# Nanobody designs against an AraC family transcriptional regulator from Bacillota

Target sequence: DSLWVCRIKKYLIQILGMLEEMNHSSEKSPVNLALEYIHINYSDKIRLEDLTRCAHFNRVSLNKSFQDLCGCTAMAYLLAYRLKVAESLLTHTDMSLSEVARATGFEYDTYFIKQFTAKRGMTPTEFRNTSREFAKCQ

Starting nanobody, numbered sequentially rather than by an antibody scheme: QVQLVESGGGLVQPGGSLRLSCVASGFTFRIFEMNWFRQAPGKEREFVAGVLPFGGRTYYADSVKGRFTVSRDDAKNTVYLQMNSLKPEDTGVYYCKREFIVTGESLWGQGTQVTVSS

Modelled complex:
């Protein structure tokens, strides 16, 4: 792909946007650093140690901070965020389930389907069909 | 007290523009997804646009894509909806909604009326 300069500029713009949001907040906190990391990198593999490293916290302290702010662990938040992005992709694009899984950081389609179904009470395919059927009635 | 207060609605001619605001208070705004919905007379409330926490991804209903822009300012606890090239079918009450992505728990604002008439 000859568009590497455009890809680099896109990545830099995303980083600058994150930095601007951090500067707008007058406080740096470990949970906000981890949230920032999640929101930038959710489509890639993320391990808990990636979050502890970026937040400069150990696992216990990081998850305590996430529990206090979000009511869940850091990795549970990541899962919720990935599934929320997946809902939007299912609704607004024709991407295959495999493409949605990859785009939202799931390595295996079966795991994506299982987690989505557990969260939403219906499969990703059912979710897409319901969203499109509702829109057609509009 | 947890509140969402919409403003910026009004009467506008087709092709015109409006900017809606929704000011939030009483909760940690930056960790919530913020959405706009609308409800035309005699119809169900329908999704218009949304933005994920921390100024993340934005999403639009097909009927408004390219004409509406959703944004948020976490320092001001405010979400905006810039509505351009307005059409009569955009008429309705516009509601701000917050959603916690972990639990799905939602709260709604009171709404602001938008009327597009020739």
């Amino acid at each position: 792909d000859s568009l590497w300069v455009c890809r680099i500029k896109k990545y830099l713009i995303q980083i600058l946007g994150m930095l601007e949001e951090m500067n707008h907040s007058s406080e740096k906190s470990p949970v906000n650093l981890a949230l920032e990391y999640i929101h930038i990198n959710y489509s890639d593999k993320i391990r808990l140690e990636d979050l502890t490293r970026c937040a400069h916290f150990n696992r216990v302290s990081l998850n305590k901070s996430f529990q206090d702010l979000c009511g869940c662990t850091a990795m549970a938040y990541l899962l919720a965020y990935r599934l929320k992005v997946a809902e939007s992709l299912l609704t607004h694009t024709d991407m295959s389930l495999s493409e949605v899984a990859r785009a939202t950081g799931f390595e295996y389609d079966t795991y994506f389907i299982k987690q989505f179904t557990a969260k939403r009470g219906m499969t990703p395919t059912e979710f897409r069909n319901t969203s499109r059927e509702f829109a057609k009635c509009q | 007290q947890v509140q969402l207060v919409e403003s910026g609605g009004g009467l506008v001619q087709p092709g015109g523009s409006l900017r809606l605001s929704c000011v939030a208070s009483g909760f940690t705004f930056r960790i919530f997804e913020m959405n706009w919905f609308r409800q035309a007379p005699g119809k169900e409330r329908e999704f218009v646009a949304g933005v994920l926490p921390f100024g993340g991804r934005t999403y639009y209903a097909d009927s408004v894509k390219g004409r509406f822009t959703v944004s948020r300012d976490d320092a001001k606890n405010t979400v905006y909806l810039q509505m351009n090239s307005l059409k009569p079918e955009d008429t309705g009450v516009y509601y701000c909604k917050r959603e916690f992505i972990v639990t799905g728990e939602s709260l709604w604002g009171q709404g602001t009326q938008v009327t597009v008439s020739s």

All structures and binding changes here are computed predictions, not laboratory measurements.

## The CDR2 and CDR3 loops

With G55→N + V102→Y, the binder is predicted to hold the target far more loosely than the starting design does. Binder G55 has no steady contact, while V102 rests against target C72 and Y77 and makes a backbone hydrogen bond to K119. The variant has no reliable pose. Tyrosine may crowd the valine's site, but either substitution could be responsible.

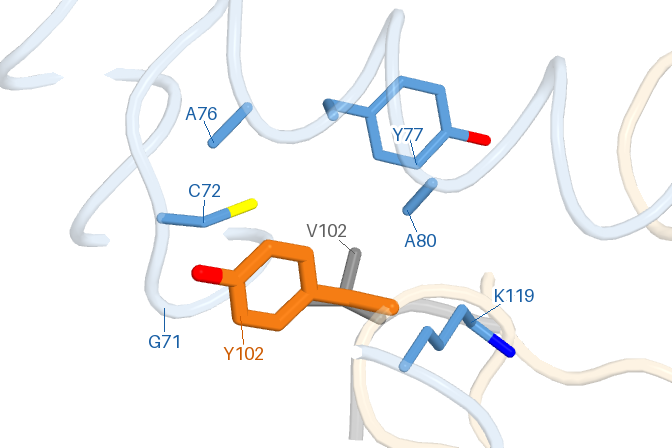
V102→Y near target C72, Y77 and K119, with the old side chain gray, the new one orange and target residues blue. Only one of the repeated predictions is pictured each time, with dashes for its possible hydrogen bonds; the text goes by what most predictions agree on, which may be fewer bonds.

For F54→S, predicted affinity rises. The CDR2 phenylalanine lies against target L35 and H39, whereas serine hydrogen-bonds to H39, through both side chain and backbone. Binder I31 now reaches target L35 and binder P53 reaches target H39, although binder R30 loses its hydrogen bond to target N32. A smaller, polar residue may let the loops settle closer. This becomes the best design so far.

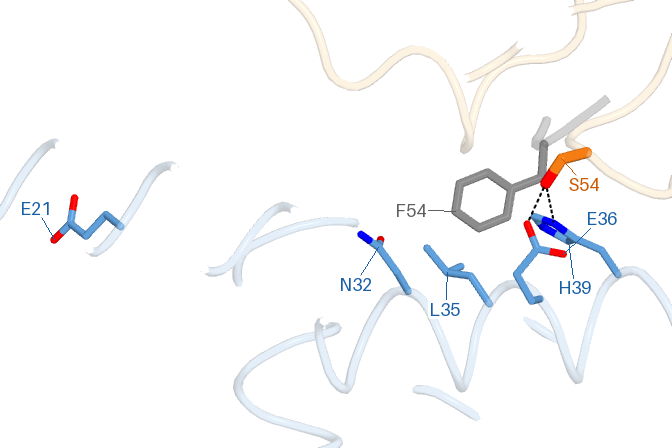
F54→S beside target L35, E36 and H39.

Y59→R + E99→P gives much poorer predicted binding, with no dependable placement of the binder. The pair removes a CDR2 ring lying against target S88 and H92 and a CDR3 salt bridge to target K84. Proline also restricts the backbone, and these effects cannot be separated.

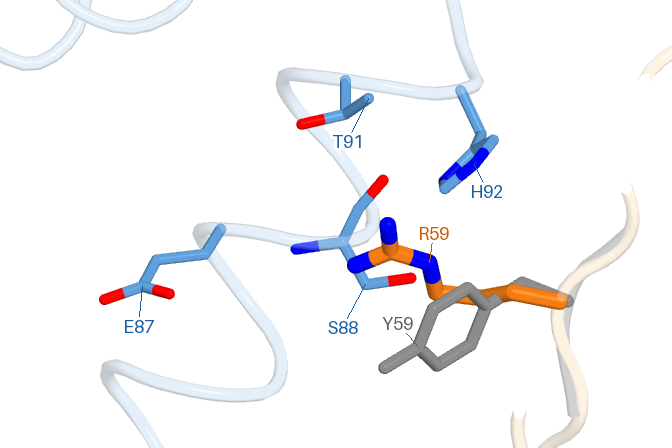
Y59→R laid onto the earlier design's pose, near target S88 and H92.

Relative to the best design so far, S54→E + F100→H is expected to bind better. Binder residue 54 trades its hydrogen bonds to target H39 for contact with E36 and H39. In CDR3, F100 leans on target C70, which histidine only grazes. Binder I31 gains target Y77, while binder E99 comes near the like-charged target E87. These mixed changes do not clearly explain the gain, and neither substitution can take the credit alone. Both carry forward.

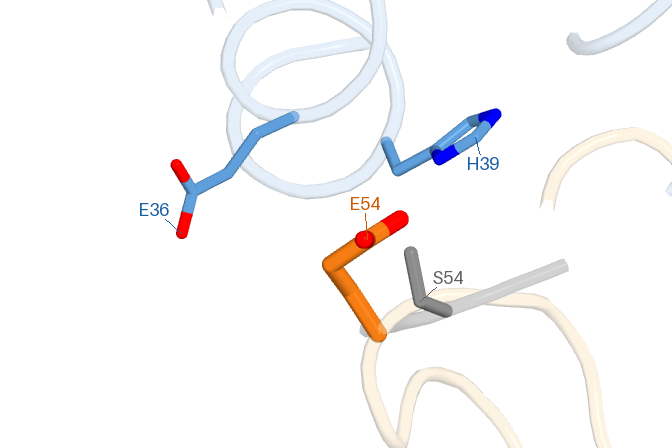
S54→E beside target E36 and H39.

## Around target Y77 and Y81

If E99→R + V102→L is introduced, the predicted result is a large impairment. The model cannot settle on a complex. Arginine would put a positive charge where binder E99 pairs with target K84, and leucine may fit poorly where binder V102 meets target C72, Y77 and A80. Either could outweigh any relief of repulsion from target E87.

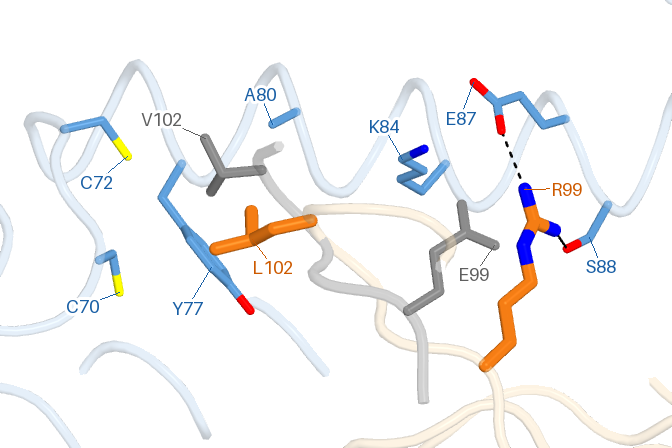
E99→R + V102→L near target C72, Y77, A80, K84 and E87.

With I101→L, the modelled binder grips far more loosely. Both CDR3 residues touch target Y77 and Y81 and keep a backbone hydrogen bond to K119, so the local contacts do not explain the drop. Elsewhere some contacts form, while binder I31, F47 and E54 lose target Y77, H92 and E36, respectively. Isoleucine's branching close to the backbone may help position the loop.

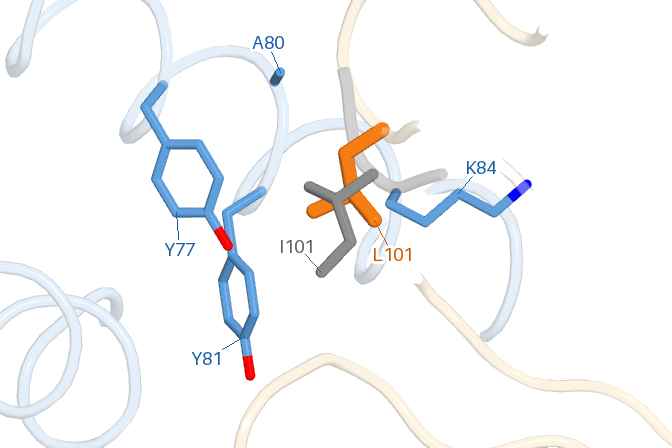
I101→L among target Y77, A80, Y81 and K84.

For P53→Q, predicted affinity falls. The CDR2 proline sits against target H39 and Y81. Glutamine still touches H39 and adds hydrogen bonds to its backbone and to Y81, but binder E54 loses target E36 and H39, and binder F47 loses target H92. The loop shape set by proline seems to be worth more than the new bonds.

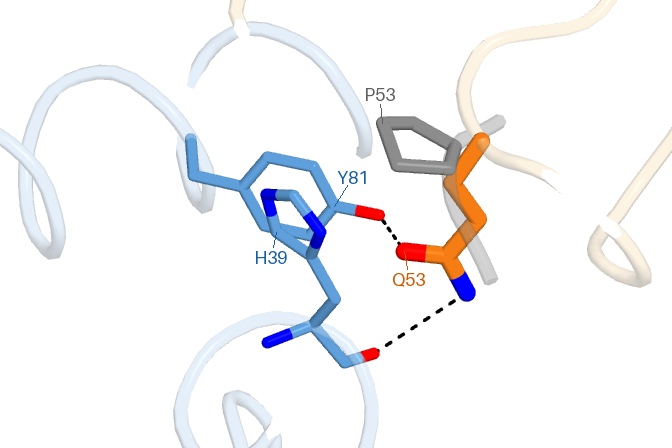
P53→Q beside target H39 and Y81.

I31→P + V102→W brings a steep decline in predicted binding and leaves the pose uncertain. In CDR1, I31 covers target L35, L69, C70 and Y77, and in CDR3, V102 meets target C72, Y77 and A80. Proline could distort the first loop and tryptophan could overfill the second site.

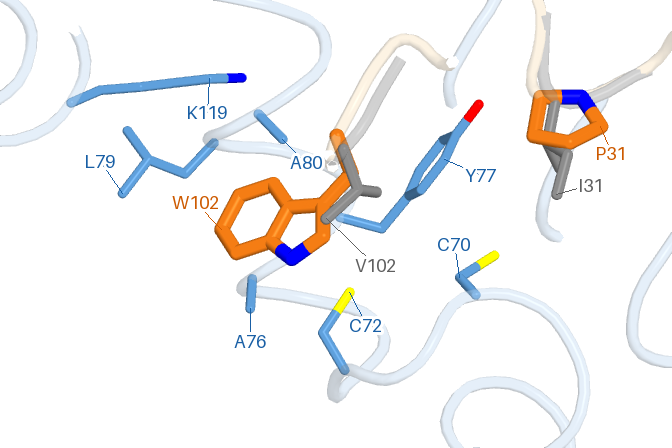
I31→P + V102→W laid onto the earlier design's pose, near target C70, C72, Y77 and A80.

Against the best design so far, I31→Y is expected to bind much worse. No trustworthy complex replaces the one in which isoleucine nestles among target L35, L69, C70 and Y77. This single substitution suggests that the largely hydrophobic patch prefers a compact aliphatic side chain to a large ring with a hydroxyl.

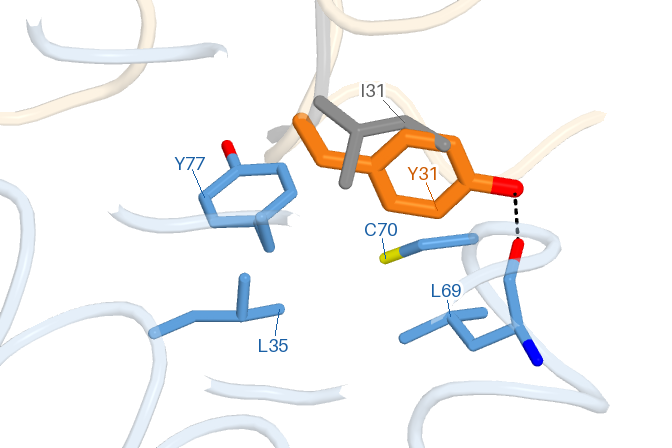
I31→Y among target L35, L69, C70 and Y77.

## Across the face from target H39 to K119

Introducing E54→Y + G104→D greatly impairs predicted binding. Tyrosine touches target L35 and H39 in place of E36 and H39, much as the original phenylalanine does. Binder G104 has no steady partner, while aspartate forms salt bridges with target K119 and R120. However, binder I31 loses target L35 and Y77. A ring at 54 may displace I31, consistent with F54→S, though losing the flexible CDR3 glycine could also matter.

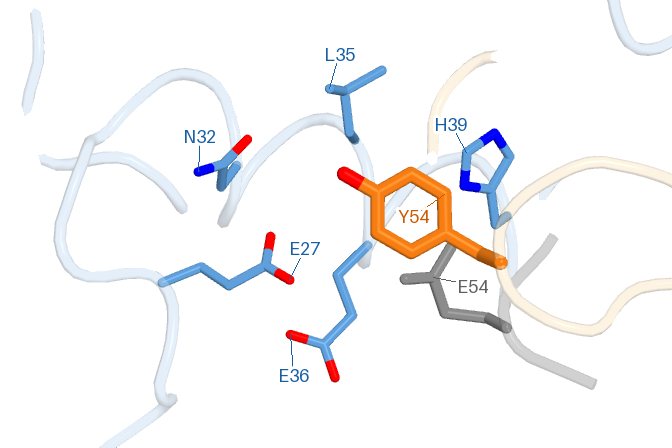
E54→Y near target L35, E36 and H39.

Once L52→F is made, the binder is predicted to bind more tightly. The CDR2 leucine touches target Y81 and V85, and phenylalanine extends this to K84 and S88. Binder E33 gains a hydrogen bond to target S88, and binder E99 no longer sits close to target E87, although binder I101 loses its backbone bond to target K119. The broad ring appears to cover this helical surface more fully. This is the new best design so far.

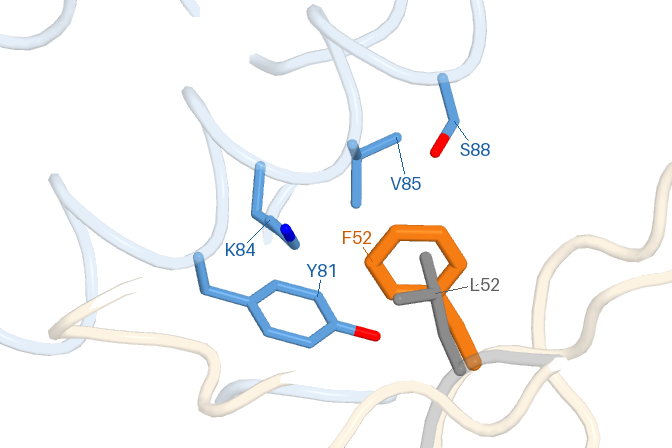
L52→F against target Y81, K84, V85 and S88.

For I31→H + F52→L, computed affinity falls sharply. Histidine keeps target L69 and Y77 and adds C70, but loses L35. Leucine gives up target S88, as does binder E33. Binder T28 also leaves target L69, and the salt bridge from binder R30 to target E27 breaks. Undoing L52→F presumably costs something, and a polar ring at 31 may add to the loss.

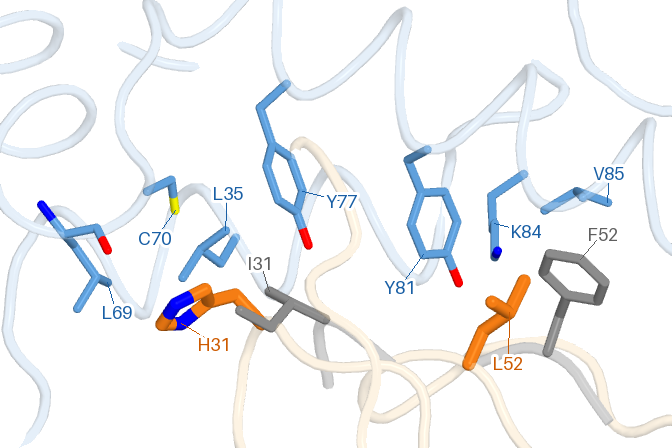
I31→H + F52→L near target L35, L69, Y77, Y81 and V85.

E99→W + I101→Y yields far poorer predicted binding, without a credible docked arrangement. Binder E99 can no longer pair with target K84, and tyrosine replaces the isoleucine fitted against target Y77, Y81 and K84. Lost charge pairing and added bulk are both plausible causes.

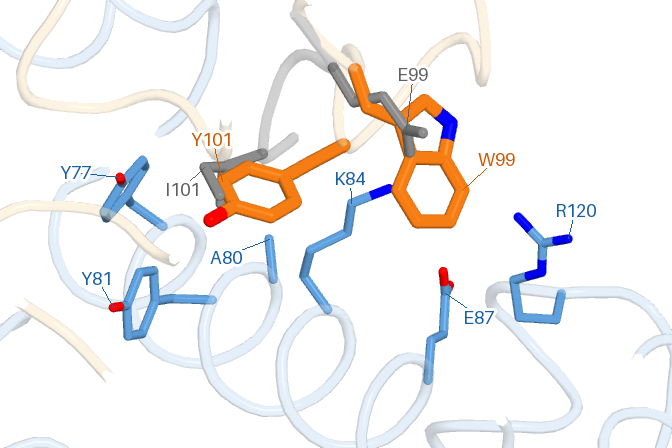
E99→W + I101→Y laid onto the earlier design's pose, near target Y77, Y81 and K84.

Compared with the best design so far, R57→S is expected to bind worse. Both CDR2 residues hydrogen-bond to target Y42, but only arginine also lies along target L89. The salt bridge between binder R30 and target E27 disappears too. Arginine's long carbon chain seems to contribute something the hydrogen bond alone cannot.

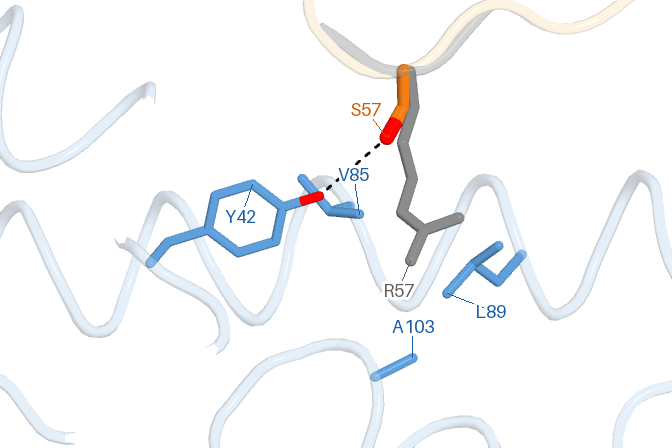
R57→S near target Y42 and L89.

## The neighbors of target Y81

If P53→G + I101→E is introduced, predicted binding suffers heavily and the binder's position is unresolved. Glycine removes the rigid ring beside target H39 and Y81, while glutamate would bring a charge against target Y77 and Y81. The nearby target K84 evidently does not rescue the pair.

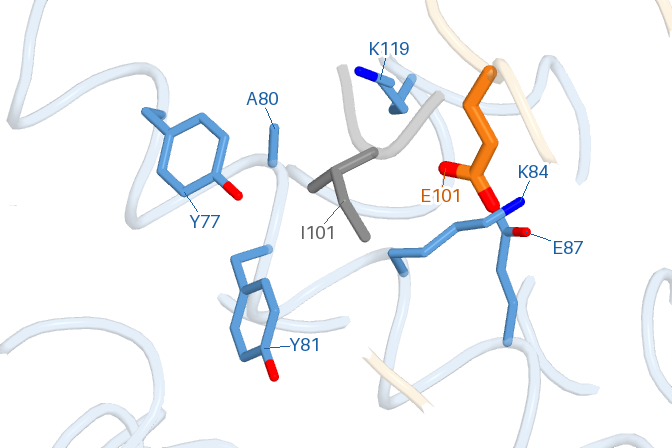
I101→E laid onto the earlier design's pose, near target Y77, Y81 and K84.

With F52→Y + P53→I, the binder is modelled as binding far more loosely, with no convincing pose. Tyrosine adds a hydroxyl to the ring covering target Y81, K84, V85 and S88, and isoleucine replaces the proline beside target H39 and Y81. Since P53→Q also loses ground, the hydroxyl need not be the cause.

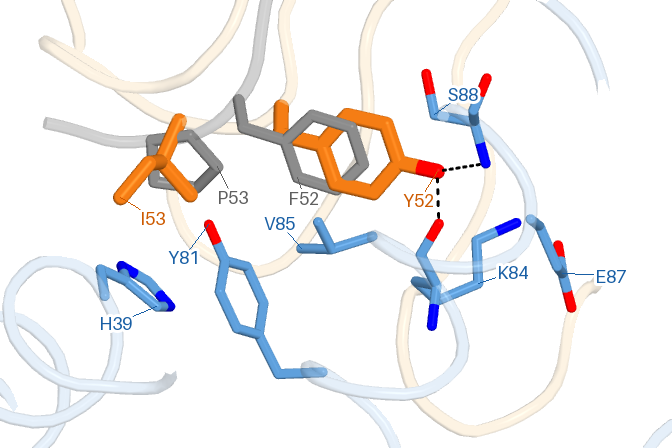
F52→Y + P53→I near target H39, Y81, K84, V85 and S88.

For F52→P, predicted affinity drops steeply, and no reliable complex emerges. Proline is probably too small to span target Y81, K84, V85 and S88 as phenylalanine does. Two consecutive prolines may also reshape CDR2.

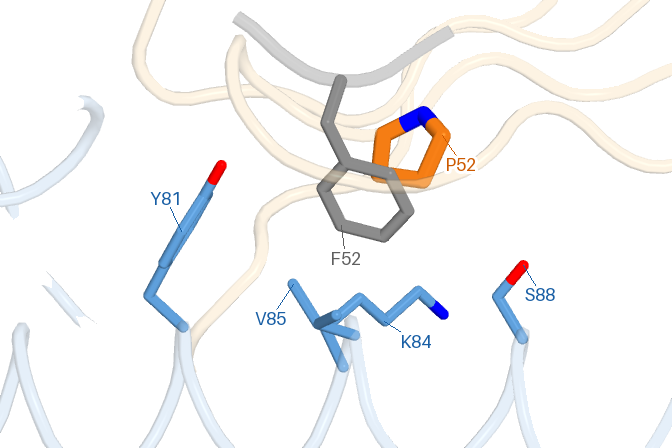
F52→P beside target Y81, K84, V85 and S88.

I101→N results in much poorer predicted binding and an undetermined pose. Asparagine is close to isoleucine in size but offers a polar amide to target Y77, Y81 and K84. Together with I101→L, this suggests that the site depends on both hydrophobicity and exact shape.

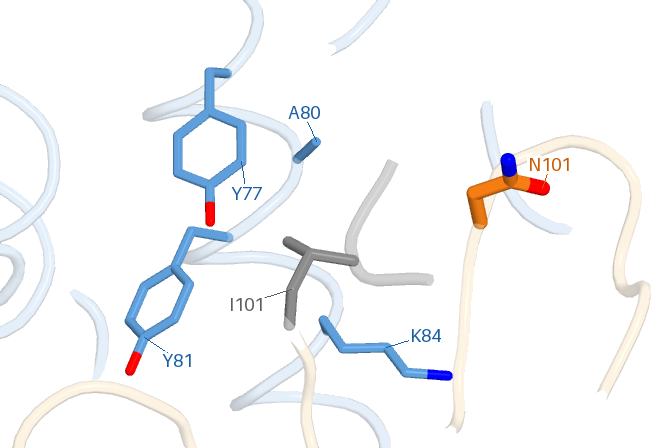
I101→N laid onto the earlier design's pose, among target Y77, A80, Y81 and K84.

## What this target favors

The best design overall carries L52→F + F54→E + F100→H. It has a confidently modelled interface and is predicted to bind far better than the starting design.

Final sequence: QVQLVESGGGLVQPGGSLRLSCVASGFTFRIFEMNWFRQAPGKEREFVAGVFPEGGRTYYADSVKGRFTVSRDDAKNTVYLQMNSLKPEDTGVYYCKREHIVTGESLWGQGTQVTVSS

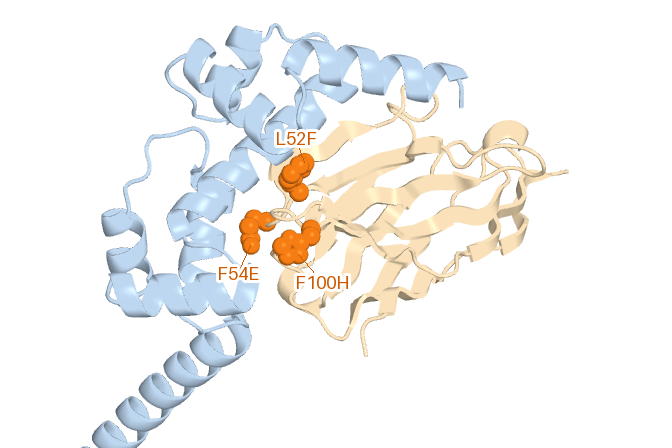
The whole final complex, with the target pale blue, the binder pale orange and side chains that differ from the start as orange spheres.

The predictions favor closely fitted hydrophobic side chains at the center of the interface. These are binder I31 against target L35, L69 and Y77, binder I101 against target Y77, Y81 and K84, and binder F52 across target Y81, K84, V85 and S88. In CDR2 they also favor the rigid P53, the long R57 reaching target Y42 and L89, and a polar, non-aromatic residue at 54 beside target H39. Binder E54 sits near the like-charged target E36, and its benefit appears only together with H100, which ends with no steady contact.

Binder V102 near target C72, Y77 and A80, the salt bridge from binder E99 to target K84, and binder Y59 against target S88 and H92 also look worth keeping, though each is changed only alongside another substitution.

The predictions disfavor tyrosine at binder position 31, proline at 52, and even a conservative replacement at 101. Added hydrogen bonds or salt bridges do not improve predicted binding in the designs where they come with disturbed packing around these positions.